Side-chain replacements in a minibinder against a Xenorhabdus Thoeris anti-defense 2-like protein

The site on this Thoeris anti-defense 2-like domain-containing protein from Xenorhabdus posed a problem of mixed chemistry. Aliphatic and aromatic side chains lay among asparagines, charged residues and exposed backbone, so a binder had to cover nonpolar surface without stranding polar groups. All structures and changes in binding described here came from a computational model that evaluated predicted interfaces, and none was measured.

Target sequence: MSEINKPEKTSANQNCFINPDQYKNHDVVAPVGSYPWAIIQLYLGNLMYRNDWDYPNEYIGLVPESGEGDNLPYVIKKRIHNNFEQWQPAQEDMMACDWVMY

Starting binder sequence: SSSKYTEIQLRSIFKLARPEIRLKKEYVEKNGDEDEKEEAEKMAKELEDILDKAEKKEIDQETFLKKMKDVLKQYPNFDDFVKLLLQIINN

Co-folded model of the target and the binder:
């Protein structure tokens, strides 16, 4: 019975970040308008917003970072108040069905 | 090599930049004088031409980033827009 915590494999995978390039040639399997669909679109480089946001002034996008050291390779940012801010989904955003591609 | 961004990262940059250019043009059309409208139209055309070439892979990534930054330096009157666009392309 193999140990799921194999030393080499476990230690090599401590910085597990989403790699959007892995989505380039994969089929998207999520209902349009759902949060899973919106996040997949975001990883593919598209901009997304909720239907009740202030279109066209508010949206989220995946902003590349240098990826050096401890930095995340990407930061999800929301354009709001004529600026970009790091964005995290609220519970309501994750359960919403009104996501729209910008 | 000077590949700062992957293909998907570049697609995100292109998709972020185009609406920002459009929003700036629309803002100046509504709120600007004739000189500002002419200046914004000129800047937008220059930036969009660079984006078009980069999307068609007629220029490489290093050239794209340099050309975008060079154009933005020529338009200090649009500082708010320049700062937004630099957040997209200058990390």
């Amino acid at each position: 019975m193999s140990e799921i915590n194999k030393p080499e494999k476990t230690s090599a995978n401590q910085n597990c970040f989403i790699n959007p390039d892995q989505y380039k040639n994969h089929d998207v399997v999520a209902p349009v308008g759902s949060y899973p669909w919106a996040i997949i679109q975001l990883y593919l480089g598209n901009l997304m917003y909720r239907n009740d946001w202030d279109y066209p002034n508010e949206y989220i996008g995946l902003v590349p970072e240098s990826g050096e050291g401890d930095n995340l390779p990407y930061v999800i940012k929301k354009r709001i108040h004529n600026n970009f801010e790091q964005w995290q989904p609220a519970q309501e955003d994750m359960m919403a069905c009104d996501w729209v591609m910008y | 090599s000077s590949s700062k961004y992957t293909e998907i990262q570049l697609r995100s940059i292109f998709k972020l930049a185009r609406p920002e250019i459009r929003l700036k043009k629309e803002y100046v059309e509504k709120n600007g004088d004739e000189d500002e409208k002419e200046e914004a139209e000129k800047m937008a055309k220059e930036l969009e031409d660079i984006l078009d070439k980069a999307e068609k892979k007629e220029i490489d990534q290093e050239t794209f980033l340099k050309k975008m930054k060079d154009v933005l330096k020529q338009y200090p009157n649009f500082d708010d827009f320049v700062k937004l666009l630099l957040q997209i392309i200058n990390n």

The 91-residue binder met the target mainly through helices 1 and 4. Each trial altered the current lead, meaning the best design up to that point, and was compared with it. All replacements were in the binder.

Trial 1. The replacement I13F enlarged a helix 1 residue that rested against target P64. Computed binding went down, and the starting design remained the current lead. F13 still touched only P64, while small gains and a loss appeared elsewhere in the interface. These contacts did not clearly explain the decline.

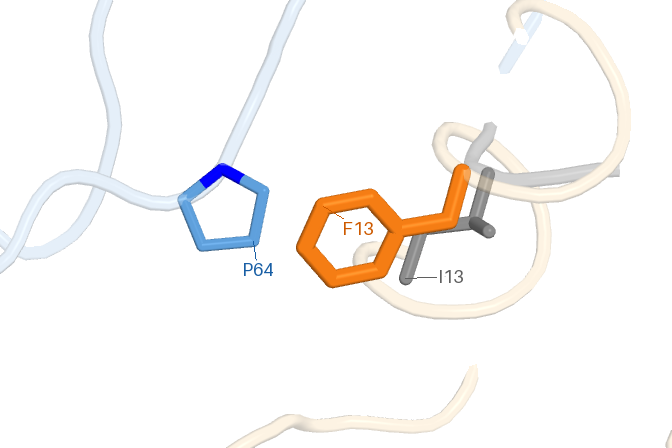
The I13F replacement near target P64, with the old side chain in gray, the new one in orange and target residues in blue. Each close-up shows one of several predicted models, with close polar atoms joined by dashes; the discussion ignores those that don't recur across predictions.

Trial 2. Q9D and L16M were made together in helix 1, where Q9 lay against target P64 and Y74, and L16 against target L47, Y59 and V63. Predicted affinity was higher, and both replacements were carried forward. D9 kept its neighbors and added a hydrogen bond to Y74, while M16 extended its reach to target F84. These additions may have outweighed losses elsewhere, including the hydrogen bond from binder E20 to target Y59, but neither replacement could be credited alone.

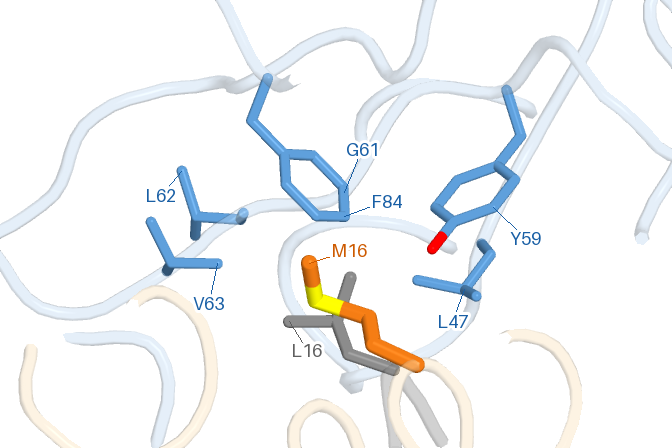
L16M among target L47, Y59, V63 and F84.

Trial 3. R11K was paired with P19A, both in helix 1. R11 touched target G45 and hydrogen-bonded to the backbone of target L44, and P19 met target Y102. The pair gave a predicted gain and entered the current lead. K11 stayed against G45 and bonded to target N46, and A19 retained the Y102 contact. Removing a proline may have favored the helix, although its effect was not separated from that of the lysine.

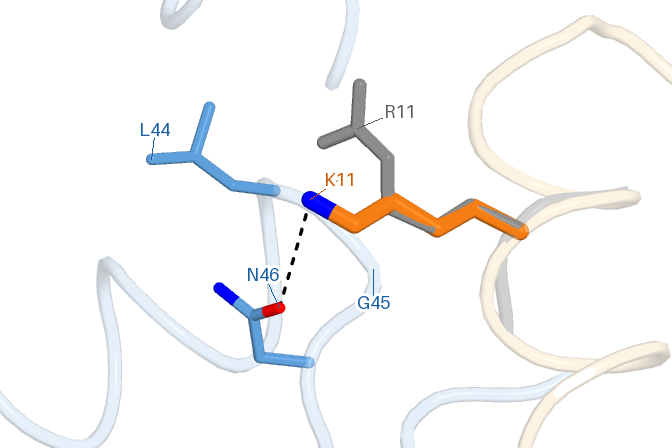
R11K beside target L44, G45 and N46.

Trial 4. S12T added a methyl group to a helix 1 serine that touched target G45 and hydrogen-bonded to the backbone of target L62. Computed binding went up, and T12 was retained. Its hydrogen bond went to the G45 backbone instead. The branched side chain may have held the hydroxyl in a more favorable orientation while remaining small enough to fit.

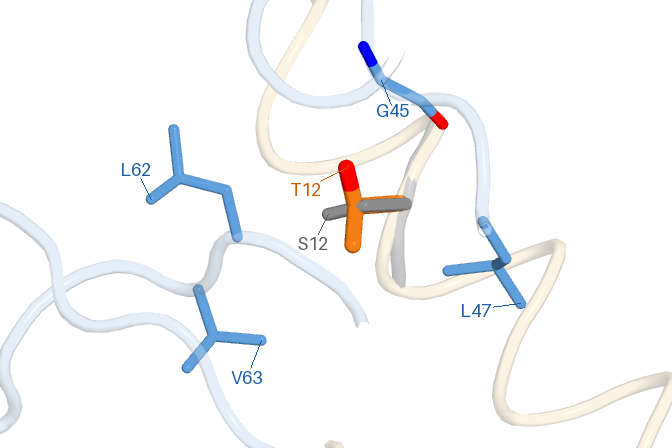
S12T with target G45, L47, L62 and V63.

Trial 5. E26R in helix 1 and N90G in the C-terminal loop replaced residues with no persistent contact with the target. Predicted affinity was essentially unchanged, and neither was kept. R26 only grazed target P56, and G90 found no partner, suggesting that both positions were peripheral.

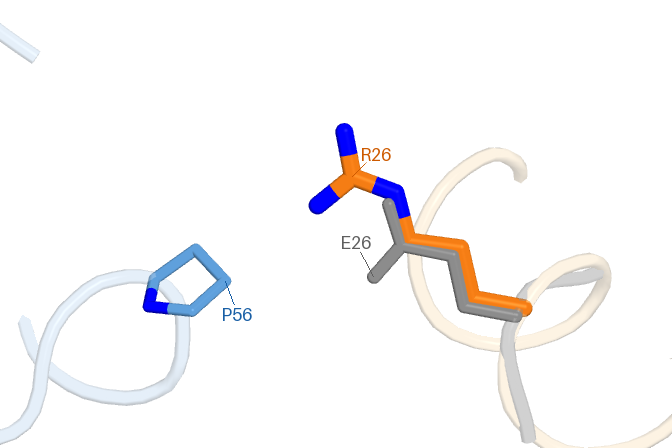
E26R near target P56.

Trial 6. E20G removed a helix 1 side chain that lay against target R79 and formed a salt bridge with it. A large predicted loss followed, so E20 stayed. G20 made no lasting contact, and binder T12 and Q87 also lost their interactions with target G45 and F84, respectively. Loss of the charge pair was the likely cause, perhaps compounded by the low helix propensity of glycine.

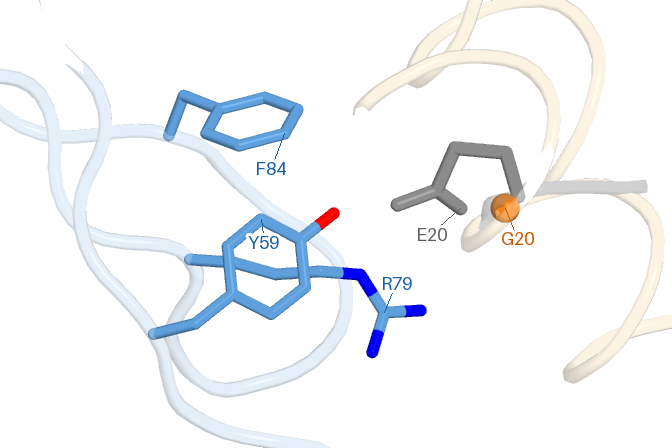
E20G with target Y59, R79 and F84.

Trial 7. R22I replaced a helix 1 arginine that only brushed target Y102. The variant was level with the current lead by the score and was not adopted. I22 made no regular contact, and the marginal one it gave up had apparently contributed little.

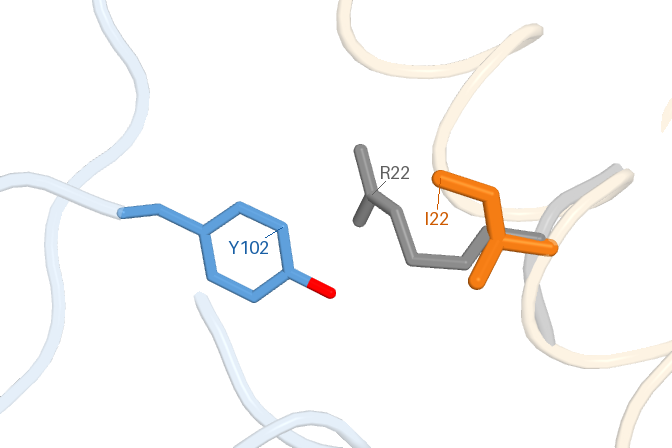
R22I near target Y102.

Trial 8. D9V in helix 1 was combined with N91V at the C terminus. D9 touched target P64 and hydrogen-bonded to target Y74, while N91 bonded to the P64 backbone. Predicted affinity was lower, and both polar residues stayed. V9 still lay against P64 and Y74 but could not form the hydrogen bond, and V91 disengaged. Either missing bond could have accounted for the decline, which new contacts from binder T6 and T12 did not offset.

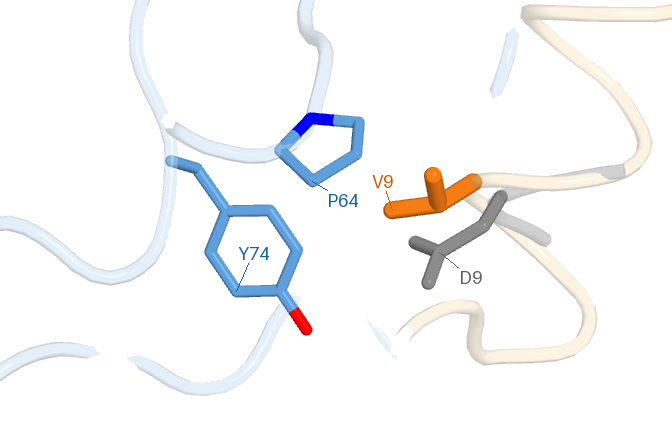
D9V beside target P64 and Y74.

Trial 9. A19W placed an indole on helix 1 where alanine had touched target Y102. Computed binding went down sharply, and A19 was kept. W19 contacted target Y55, P56, Y59 and Y102, with hydrogen bonds to Y102 and the P56 backbone, while binder K15 lost contact with target N46. The richer contacts did not explain the result, although the bulky ring may have strained the fit of the helix.

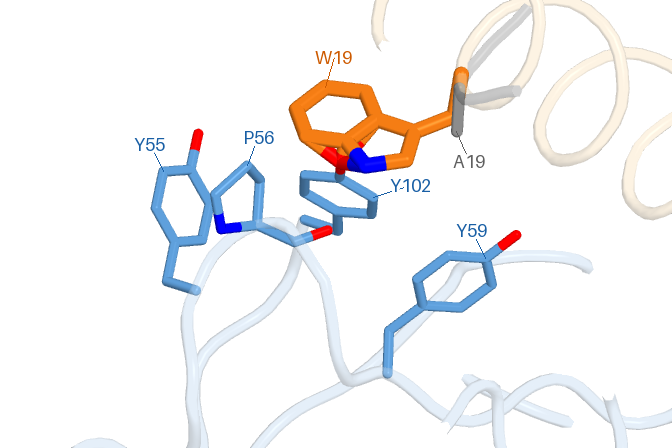
A19W among target Y55, P56, Y59 and Y102.

Trial 10. L23M exchanged a helix 1 leucine that rested on target P56 and R79. There was no appreciable predicted gain or loss, and the current lead stood. M23 met the same residues, so a flexible nonpolar chain of similar size seemed to serve equally well.

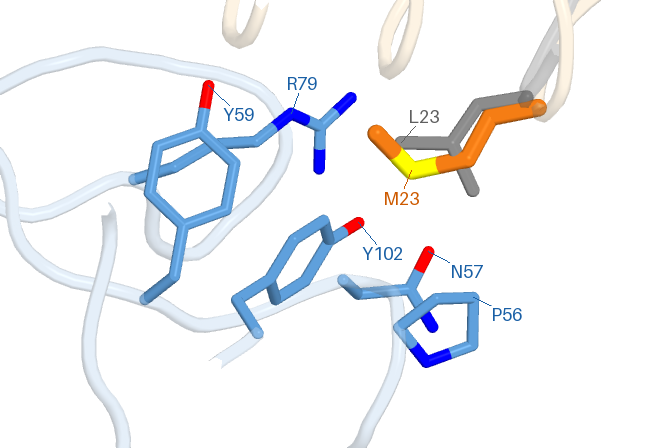
L23M with target P56, N57, Y59, R79 and Y102.

Trial 11. D9N and K15R were introduced together in helix 1. D9 contacted target P64 and Y74, hydrogen-bonding to the latter, and K15 lay along target N46 and L47. The variant was far inferior by the score and was discarded. N9 had no stable contact. R15 kept the lysine's neighbors and bonded to the backbone of target G45, but binder K11 lost its hold on target L44 and G45. Both disengagement at position 9 and competition between the basic side chains were plausible causes.

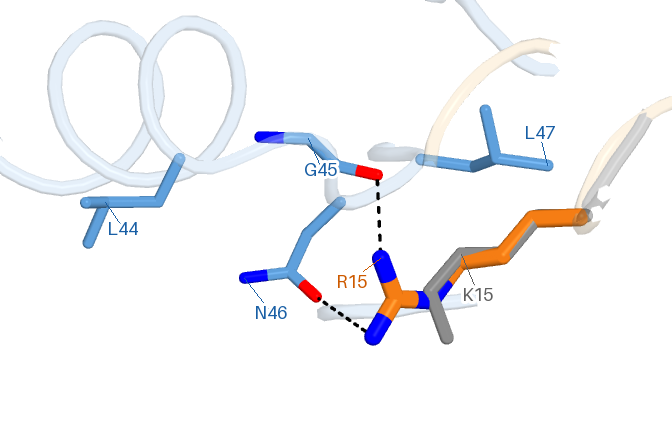
K15R beside target L44, G45, N46 and L47.

Trial 12. D80S and Q87L altered helix 4, where D80 skimmed target N82 and Q87 lay against target F84. Computed binding held about steady, and neither replacement was retained. S80 had no consistent partner, and L87 only grazed target N83, which suggested that the original contacts carried little weight.

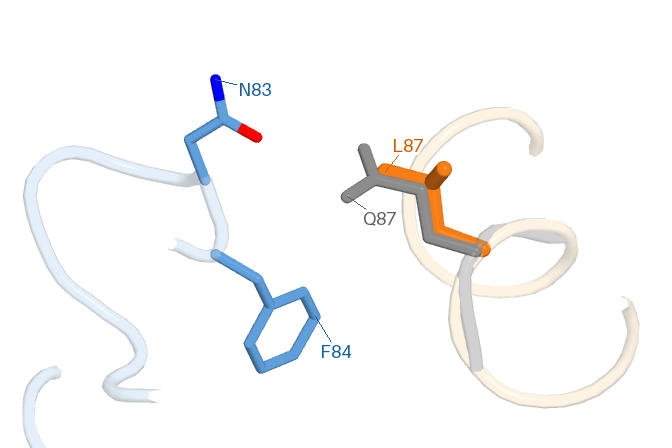
Q87L near target N83 and F84.

Trial 13. L23I in helix 1 accompanied I88V in helix 4. L23 touched target P56 and R79, and I88 touched target F84. Predicted affinity was about the same, leaving the current lead in place. Both new residues preserved those contacts, and binder R22 gained a hydrogen bond to target Y55. The two positions appeared to tolerate modest changes in aliphatic shape.

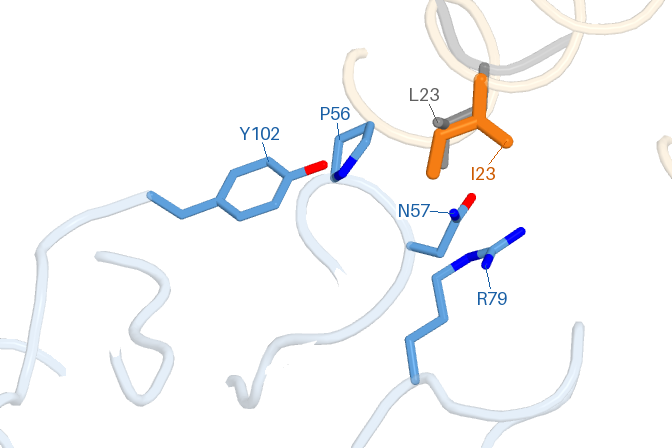
L23I with target P56, N57, R79 and Y102.

Trial 14. T12H replaced the helix 1 threonine that hydrogen-bonded to the backbone of target G45. The predicted loss was large, and T12 remained. H12 bonded to the backbones of target L42 and L62 and also pressed against G45 and G61. These added contacts did not account for the loss. Since serine and threonine both fared better, the ring was possibly too large for a position so close to the target backbone.

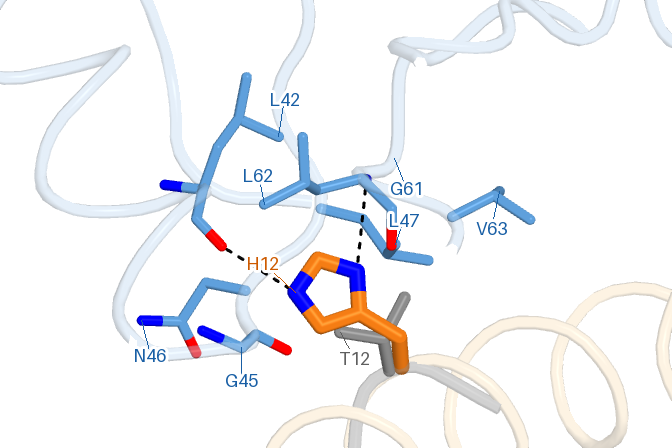
T12H among target L42, G45, G61, L62 and their neighbors.

Trial 15. Y5S in the N-terminal loop was tested with E26M in helix 1. Y5 rested on target P64, whereas E26 had no regular partner. Computed binding went down, and the pair was dropped. S5 made only glancing contact with target N19, D21 and Y74, as did M26 with target P56, and binder Q87 left target F84. Loss of the aromatic ring against proline was the likelier cause, given the earlier neutral trial involving position 26, but it was not isolated.

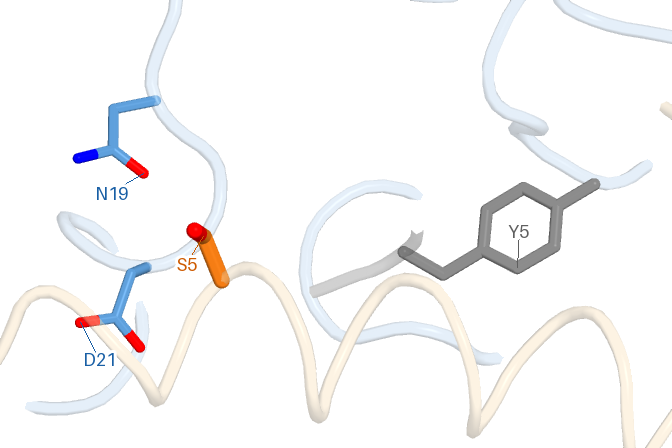
Y5S near target N19 and D21, with the old binder laid onto the new pose.

Trial 16. E7Y in helix 1 was combined with L84Q in helix 4. E7 formed a salt bridge with target K24, and L84 sat against target N82, N83 and F84. Predicted affinity was much lower, and neither replacement was kept. Y7 scarcely reached K24. Q84 bonded to the N82 backbone and still touched F84, but no longer N83, and binder Q87 lost its F84 contact. A polar amide may have been a poor substitute for leucine here, although the broken salt bridge could also have contributed.

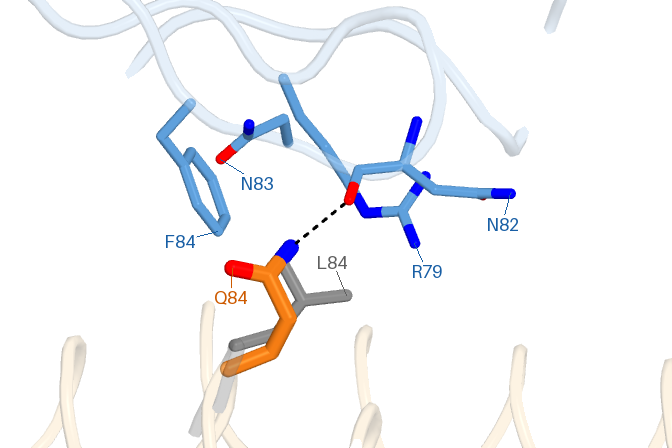
L84Q with target R79, N82, N83 and F84.

Trial 17. E7Q and E26K replaced two helix 1 glutamates, the first paired with target K24 and the second lacking any lasting contact. Computed binding hardly moved, and the current lead was unchanged. Neither new residue engaged the target. The K24 salt bridge therefore seemed dispensable, which pointed toward L84Q or the added tyrosine as the cause in trial 16.

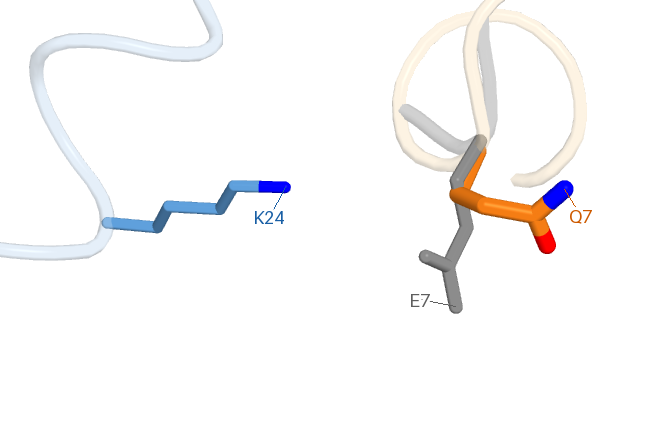
E7Q near target K24.

Trial 18. E7F and K15R were made in helix 1, where E7 paired with target K24 and K15 touched target N46 and L47. The result was inferior by the score and was set aside. F7 lay against K24, and R15 again bonded to the backbone of target G45. Binder K11 lost its L44 and G45 contacts, as in trial 11, and binder T12 lost its G45 hydrogen bond. The recurrence suggested that arginine displaced its neighbors, though K15R was never tested alone.

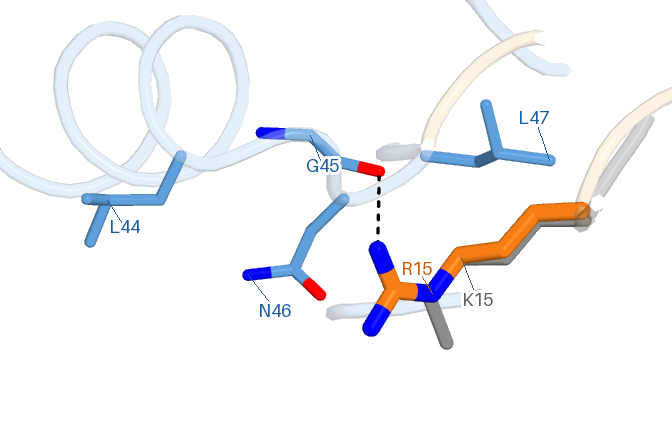
K15R with target L44, G45, N46 and L47.

The best design overall was the one from trial 4, carrying Q9D, R11K, S12T, L16M and P19A. It was far superior to the starting design by the score, and its interface was predicted with confidence.

Final binder sequence: SSSKYTEIDLKTIFKMARAEIRLKKEYVEKNGDEDEKEEAEKMAKELEDILDKAEKKEIDQETFLKKMKDVLKQYPNFDDFVKLLLQIINN

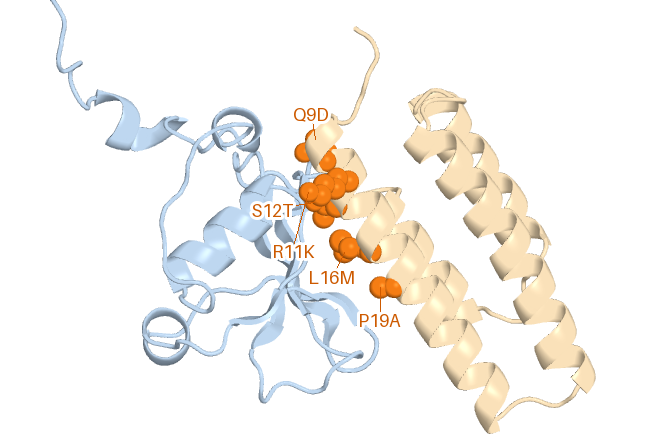
The final complex, with the target in pale blue, the binder in pale orange and side chains that differ from the start as orange spheres.

Taken together, the predictions favored an interface carried by helix 1, with polar groups matched to particular partners. These were threonine at binder position 12 against the target G45 backbone, glutamate at 20 against target R79 and, on evidence from paired replacements, aspartate at 9 against target Y74. Paired trials also favored lysines at 11 and 15 along target L44 to L47.

For nonpolar contact, the favored designs had methionine at binder position 16 across target L47, Y59, V63 and F84, a small alanine at 19 beside target Y102, tyrosine at 5 on target P64, and leucine at 84 in helix 4 against target F84. Positions 23 and 88 accepted similar nonpolar residues, while 22, 26, 80, 87 and 90 appeared to matter little.

The predictions disfavored rings at binder positions 12, 13 and 19 and glycine at 20. Less certainly, they disfavored arginine at 15, an aromatic residue at 7, a polar residue at 84 and loss of the hydrogen bonds at 9 and 91. Added contacts alone were a poor guide, since both H12 and W19 touched more of the target while predicted affinity fell steeply.